# Designing an antibody Fv against a Streptomyces MarR regulator

This site on a Streptomyces MarR family transcriptional regulator mixes acidic, basic and nonpolar side chains across short helices. A binder has to cover the nonpolar surface without burying nearby charges unpaired. Every structure and binding outcome here is a computational prediction, not a measurement.

Target sequence: MPPPFTTATDRTLMLLPFDKWISIDAVARRAKIDKDTALSVMRAGRRRGVLRTRGKGTAQQVMRVHPGPRRTIRRSAEPER

Starting Fv: VH: QVQLVQSGAEVKKPGSSVKVSCKASGGSISNQKISWVRQAPGQGLEWMGWIYAFFGLTNYAQKFQGRVIITADESSNTAYMELNSLKSEDTAVYYCAKIAVVFDDDDGSSTTSFFDIWGQGTMVTVSS VL: DIVLTQTPLSLPVSLGDQASISCRSSQSLLDSYGNNLLHWYLQKPGQSPKLLIYKASNRASGVPDRFSGSGSGTDFTLKISRVEAEDLGVYFCSQSFQLTLRTFGAGTKLELK

Predicted complex (target, then binder):
Amino acid sequence: MPPPFTTATDRTLMLLPFDKWISIDAVARRAKIDKDTALSVMRAGRRRGVLRTRGKGTAQQVMRVHPGPRRTIRRSAEPER
Amino acid sequence: QVQLVQSGAEVKKPGSSVKVSCKASGGSISNQKISWVRQAPGQGLEWMGWIYAFFGLTNYAQKFQGRVIITADESSNTAYMELNSLKSEDTAVYYCAKIAVVFDDDDGSSTTSFFDIWGQGTMVTVSS
Amino acid sequence: DIVLTQTPLSLPVSLGDQASISCRSSQSLLDSYGNNLLHWYLQKPGQSPKLLIYKASNRASGVPDRFSGSGSGTDFTLKISRVEAEDLGVYFCSQSFQLTLRTFGAGTKLELK
Repeated sequence: MPPPFTTATDRTLMLLPFDKWISIDAVARRAKIDKDTALSVMRAGRRRGVLRTRGKGTAQQVMRVHPGPRRTIRRSAEPER
Repeated sequence: QVQLVQSGAEVKKPGSSVKVSCKASGGSISNQKISWVRQAPGQGLEWMGWIYAFFGLTNYAQKFQGRVIITADESSNTAYMELNSLKSEDTAVYYCAKIAVVFDDDDGSSTTSFFDIWGQGTMVTVSS
Repeated sequence: DIVLTQTPLSLPVSLGDQASISCRSSQSLLDSYGNNLLHWYLQKPGQSPKLLIYKASNRASGVPDRFSGSGSGTDFTLKISRVEAEDLGVYFCSQSFQLTLRTFGAGTKLELK
């Protein structure tokens, strides 16, 4: 069972600038954590839809993005787009 | 200064599970990134995974994914490693170790980490 | 995966000798900031490993000056200027360059002739 997100993970995600690509090292420095932990936070943020990633390994970068359109309950029949 | 004390040796049958404990003193376990490393008799060291309870995060080495569960209990200040579906090849000394992080002083974006404090080890023997 | 190759696997010495242990990595461990992400541990007989050197050349707290680390990129060396009895045991190099996988060398046993 995966551990739940905690306040510390949320706080780390909130440190990241919107719409700007930053390195994994920059994430680690901002949060005062090692790069392995930073990578795990970045993966959590990607799964939650609040980060995009690019690159590989130590060259990996992230960008905080605004959440997608909220799903609303709609009258029947319209396919999801 | 944090110290790590592990549970005692265990003898297990193939197919069973083992849960090794790692109790911290001199600091909170949740504030430490705790890694598990094992050493088969006469062999080198093999990393299994880590937990960082403060962040609610775990990570497992690919080899152990699906068989290992690493947890922490803040109330007892103890981390645990559970290894399931044991095989004779799992006979080893199992260590918990604290990961220390070092930051560069410059505008430097580099961080590094290593195992600075180790528990005393727990021998797990898997035999028919 | 990064493979770390240690030589020699066994190093017999007399007390007072200089000892030199090599660790070679299948890939460069030098990050973009100039740090070599290689570390050395000593495991004395019957004990858990203990950190000696981090980032190739930095002595951990309490480690005597007779221990020194050097090297960069793929080739690293640990030297002991004058071996003492407490230095006997197995020396492991380890890398932290890979973010999700830590690997260790097979070890070098420092033992009396």

Binder residues carry HC (heavy chain) or LC (light chain); unprefixed residues are the target's. Numbering is sequential along each chain and follows no antibody scheme. At the start, HC F55 lies against A8, I33, T37 and V41, while HC K33 pairs with D34 and LC R102 with D36.

## Trial 1

Where HC D106→G and LC T100→F are made, predicted affinity climbs, and both are carried forward. In CDR-L3, threonine only grazes D36, L39 and R43; phenylalanine packs against them and adds a backbone hydrogen bond to D36. The glycine gives up a faint contact with R29. Fuller packing is a likely contributor, though neither substitution is tested alone.

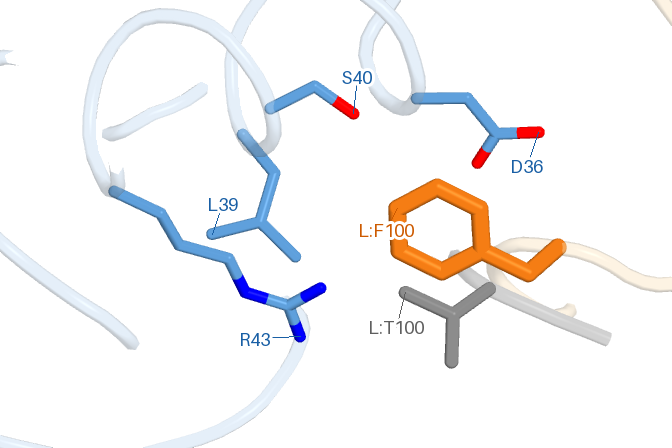
LC T100→F beside D36, L39 and R43, with the old side chain gray, the new one orange and target residues blue. These views use one predicted model apiece and draw its polar contacts as dashes; the text follows the consensus of the predictions, so the two can differ.

## Trial 2

The modelled interface after HC Y52→N and LC R102→Y is plausibly far less stable, so both are dropped. Asparagine trades packing on T37 for a hydrogen bond. Tyrosine loses the arginine's salt bridges to D34 and D36, and removing a positive charge from these acids is probably the larger cost.

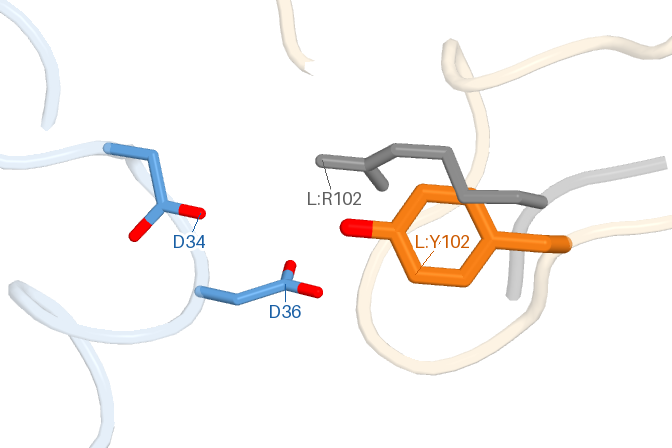
LC R102→Y beside the target's D34 and D36.

## Trial 3

The HC F55→N variant is predicted to bind far less strongly than the running best and is discarded. The CDR-H2 phenylalanine covers A8, T9, I33, T37 and V41; with asparagine, the binder cannot be placed reliably. A small polar amide seems a poor match for this largely nonpolar patch.

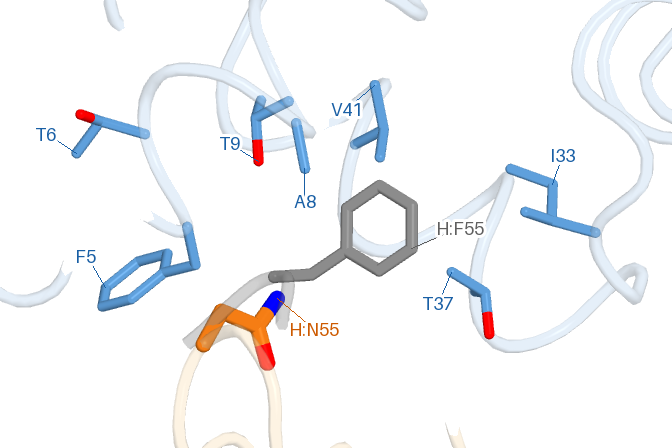
HC F55→N with the target's A8, T9, I33, T37 and V41.

## Trial 4

With HC F54→E, HC F103→Y and HC D107→E, computed affinity rises, giving a new running best. HC E54 keeps the contact with A8 and adds a salt bridge to R11. HC Y103 extends its packing from K32 to R29 and hydrogen-bonds to the K32 backbone, which a phenylalanine side chain cannot do. HC E107 has no steady contact here. Either new polar interaction could explain the gain.

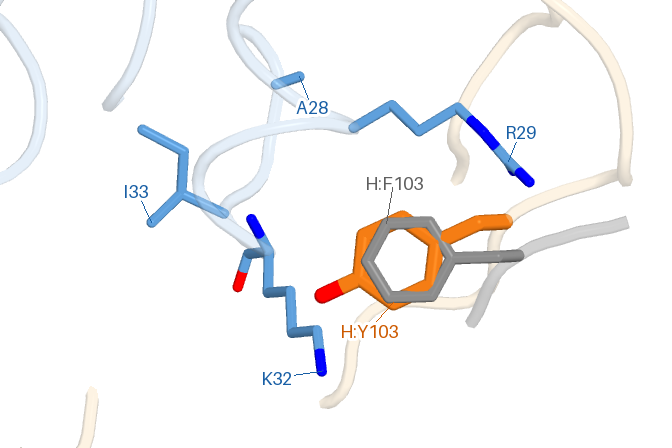
HC F103→Y beside the target's R29, K32 and I33.

## Trial 5

After HC K33→T, HC Y103→W and LC R102→T, the predicted interface is less stable, and the running best stands. The threonines forfeit the salt bridges to D34, and the binder adopts a different pose, with tryptophan on L15, L16, P17 and R30. Lost charge pairing, the bulkier ring or both may drive the move.

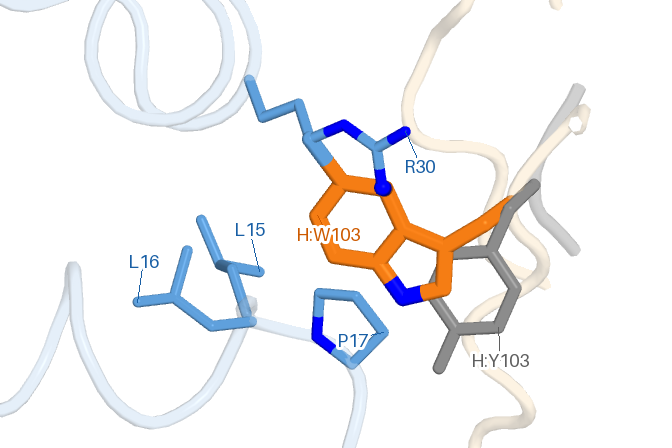
HC Y103→W near L15, L16, P17 and R30, with the old binder laid onto the new pose.

## Trial 6

The HC G108→D variant is expected to bind more strongly than the running best, and replaces it. Glycine makes no lasting contact, whereas aspartate hydrogen-bonds to S23, as LC Y33 now does too. The gain belongs to this substitution, probably because a carboxylate gives CDR-H3 a good acceptor for the serine.

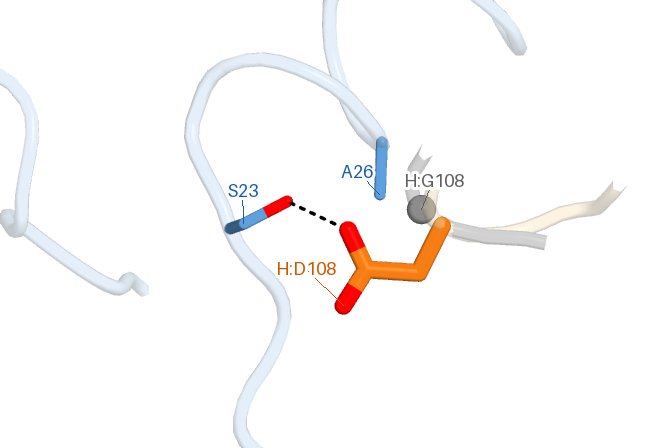
HC G108→D beside the target's S23 and A26.

## Trial 7

Where HC Y52→T and LC L99→F are made, modelled affinity climbs, and both are kept. Leucine rests on the loop residues G57 and T58; phenylalanine reaches across I24, K35, D36, L39 and T58. Threonine largely lets go of T37, while HC W50 gains packing on D36. The ring's broader coverage plausibly helps, but the smaller HC side chain may contribute too.

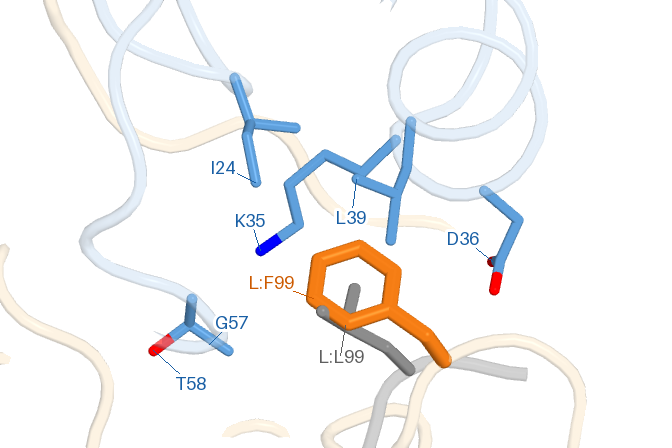
LC L99→F among the target's I24, K35, D36, L39 and T58.

## Trial 8

The computed interface after HC T52→F and HC Y103→F is plausibly less stable, and neither is kept. HC F52 restores packing on T37, but HC W50 loses D36. HC F103 still lies against R29 and K32, without the hydrogen bonds to the K32 and I33 backbone. This suggests that the tyrosine hydroxyl matters, though its effect is not isolated.

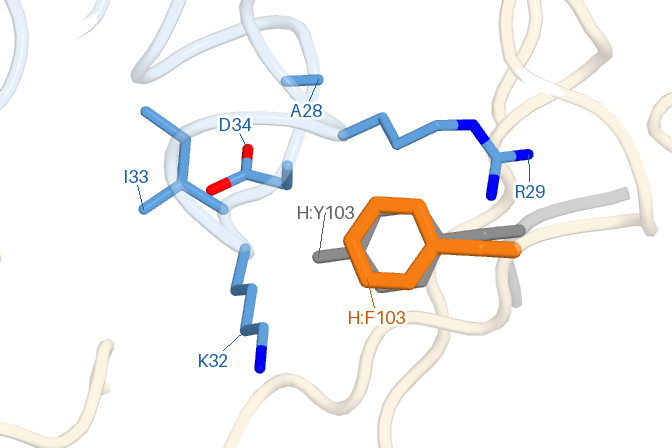
HC Y103→F beside the target's A28, R29, K32 and I33.

## Trial 9

The variant with HC F55→L and HC L57→Y is predicted to bind less strongly than the running best and is set aside. Leucine holds A8 and T9 but no longer reaches I33, T37 or V41. Tyrosine adds a hydrogen bond to T9 and packing on V41, apparently too little to replace the lost coverage.

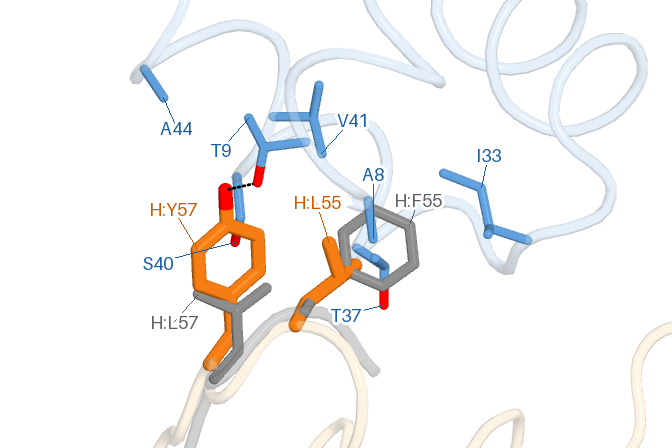
HC F55→L and HC L57→Y near A8, T9, I33, T37, S40 and V41.

## Trial 10

With HC S109→G and LC Y33→D, predicted affinity is about preserved, and the running best stays. Aspartate gives up the tyrosine's hydrogen bond to S23 and puts a like charge near D25. Meanwhile, glycine gains a backbone hydrogen bond to R29, and LC D31 pairs with K35. Gains and losses may cancel.

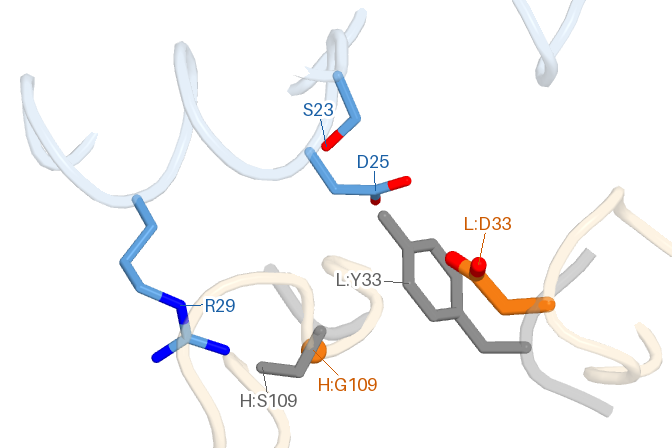
LC Y33→D and HC S109→G near S23, D25 and R29.

## Trial 11

After HC S110→K, HC T111→V and HC S113→M, the modelled interface is far less stable, so none is retained. Threonine hydrogen-bonds with D25 and K35 and packs against them and A28; valine, similar in size but lacking a hydroxyl, keeps only the K35 packing. Lysine and methionine find no steady partner. Bonds to R11, S23 and R29 also disappear, suggesting a disturbance that spreads beyond the substituted residues.

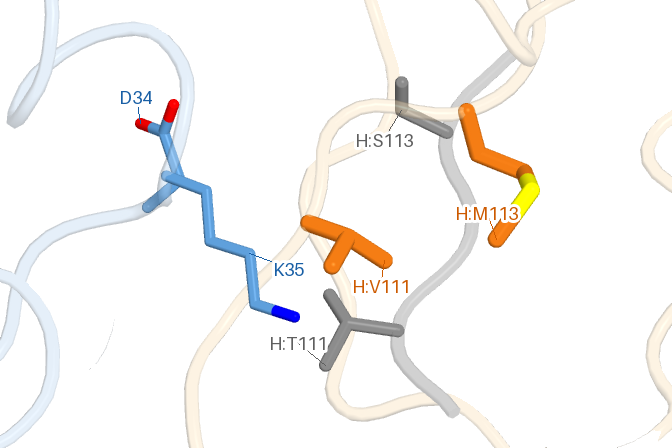
HC T111→V and HC S113→M near D34 and K35, with the old binder laid onto the new pose.

## Trial 12

The HC D105→K variant is expected to bind about as strongly as the running best, which is unchanged. Neither side chain engages the target consistently, which probably explains why the charge reversal is tolerated.

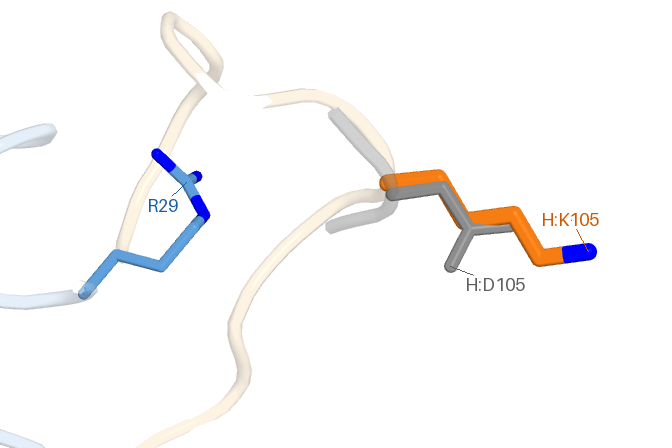
HC D105→K with the target's R29.

## Trial 13

Where HC D104→E and LC F100→Y are made, computed affinity holds roughly level, and neither is adopted. HC E104 keeps the backbone hydrogen bond to R29, which should depend little on side-chain length. Tyrosine preserves the packing on D36 and L39 and adds hydrogen bonds to S40 and the D36 backbone. The contacts do not explain why these bring no gain.

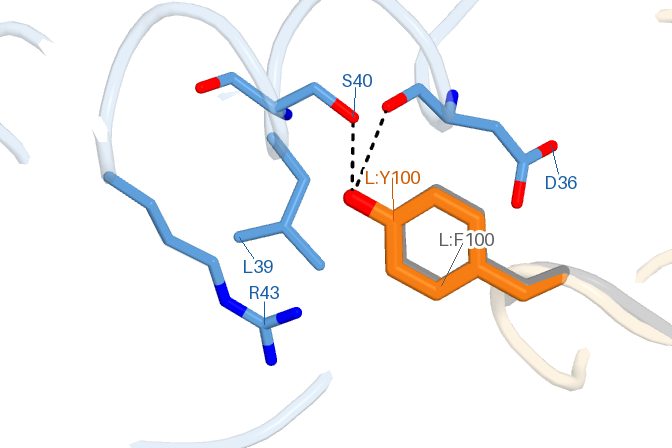
LC F100→Y beside the target's D36, L39 and S40.

## Trial 14

The predicted interface after LC F100→W and LC R102→K is plausibly less stable, and both are dropped. Tryptophan keeps the phenylalanine's contacts and adds S40, while lysine still pairs with D36. The contacts offer no clear cause; ring bulk or the loss of arginine's broad hydrogen-bonding group might be responsible.

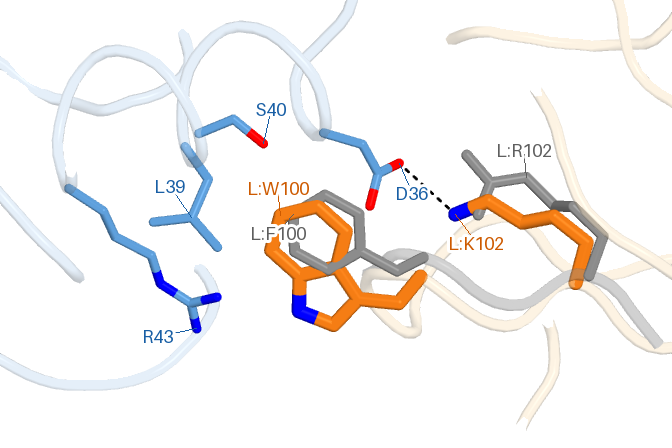
LC F100→W and LC R102→K near D36, L39 and S40.

## Trial 15

The variant with HC Y103→I and LC F100→L is computed to bind far less strongly than the running best and is rejected. Isoleucine touches I33 but loses the tyrosine's hydrogen bonds and its packing on R29 and K32. The pose shifts, and HC D108 releases S23. Leucine retains the contacts with D36 and L39, so the HC substitution is the likelier cause.

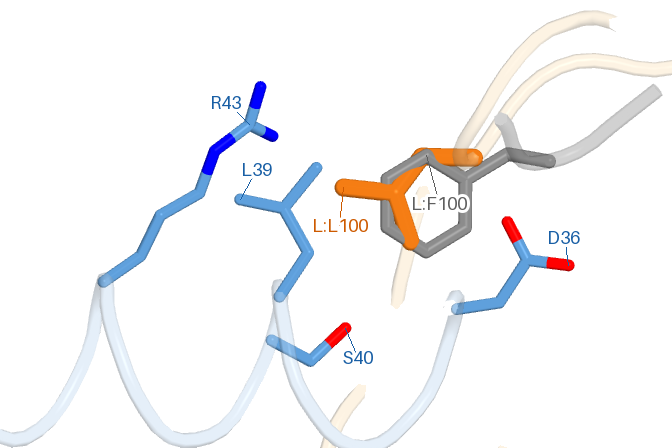
LC F100→L beside the target's D36, L39 and R43.

## Trial 16

With HC T52→Y, HC Y103→L and LC F99→R, predicted affinity slips, leaving the running best in place. Leucine still packs against R29 and K32, but its side chain cannot hydrogen-bond. Arginine keeps only L39 from the phenylalanine's footprint and may sit poorly near K35. As in trial 8, a ring at HC position 52 regains T37 while HC W50 loses D36. Each change could contribute.

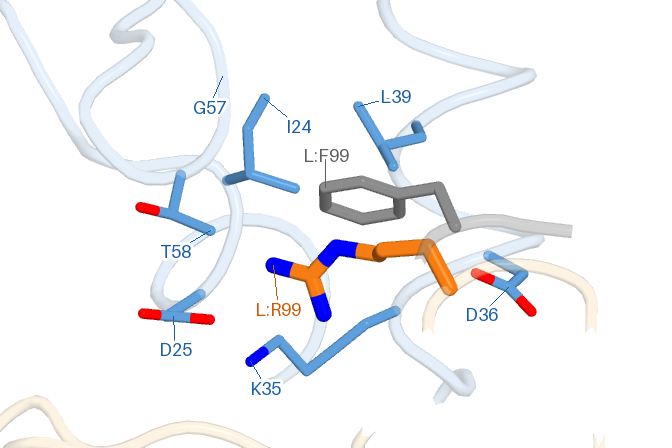
LC F99→R among the target's I24, K35, D36, L39 and T58.

## Trial 17

After HC F55→V and LC L37→F, the modelled interface is less stable, and neither is carried forward. Valine reaches only A8, and HC L57 loses S40. The new LC ring packs against K35, but HC T111 stops doing so. Uncovering the patch around I33 and V41 is the probable cost.

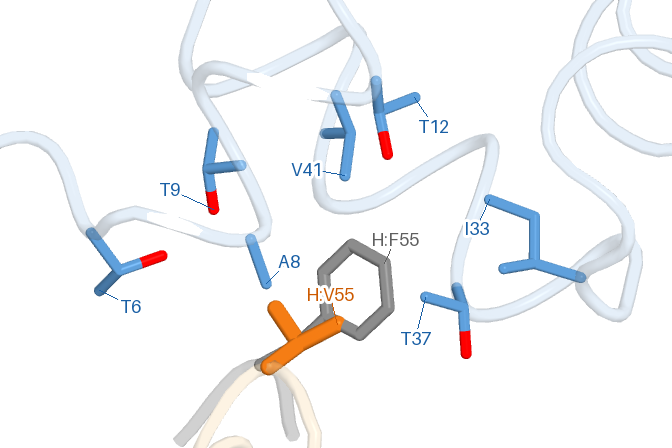
HC F55→V with the target's A8, T9, I33, T37 and V41.

## The resulting design

The overall best comes from trial 7 and is predicted to bind far better than the start, with a confidently modelled interface. It carries HC Y52→T, HC F54→E, HC F103→Y, HC D106→G, HC D107→E, HC G108→D, LC L99→F and LC T100→F.

Final Fv: VH: QVQLVQSGAEVKKPGSSVKVSCKASGGSISNQKISWVRQAPGQGLEWMGWITAEFGLTNYAQKFQGRVIITADESSNTAYMELNSLKSEDTAVYYCAKIAVVYDDGEDSSTTSFFDIWGQGTMVTVSS VL: DIVLTQTPLSLPVSLGDQASISCRSSQSLLDSYGNNLLHWYLQKPGQSPKLLIYKASNRASGVPDRFSGSGSGTDFTLKISRVEAEDLGVYFCSQSFQFFLRTFGAGTKLELK

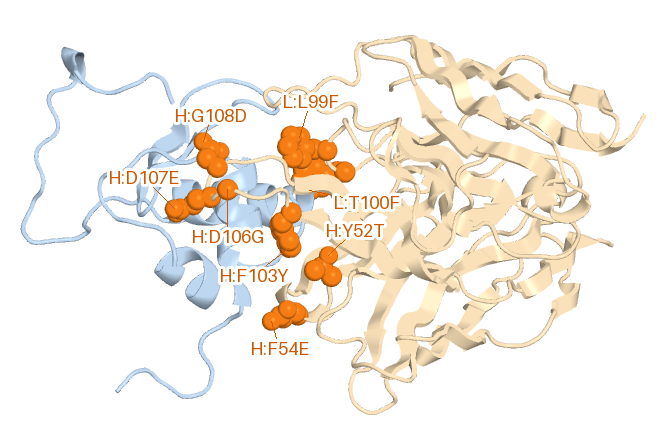
The final complex, with the target pale blue, the binder pale orange and side chains that differ from the start as orange spheres.

## What this target wants

The predictions favor aromatic coverage of the nonpolar patches: HC F55 over A8, I33 and V41, and LC F99 and LC F100 around L39, with tyrosine apparently tolerated at LC position 100. They also favor complementary charges, with HC K33 and LC R102 facing D34 and D36, HC E54 facing R11, and HC E107 reaching R30 in the final model.

In CDR-H3, they favor well-placed polar groups: HC Y103 bonding to the K32 and I33 backbone, HC D108 to S23, and HC T111 to D25. A small HC T52 appears preferable to a ring, and HC position 105 accepts either charge.

The predictions argue against shrinking HC F55, replacing HC Y103 or HC T111, putting arginine at LC position 99, or removing the positive charges that face D34 and D36. The evidence is most direct for HC F55 and HC D108; the other preferences are inferred from substitutions made together.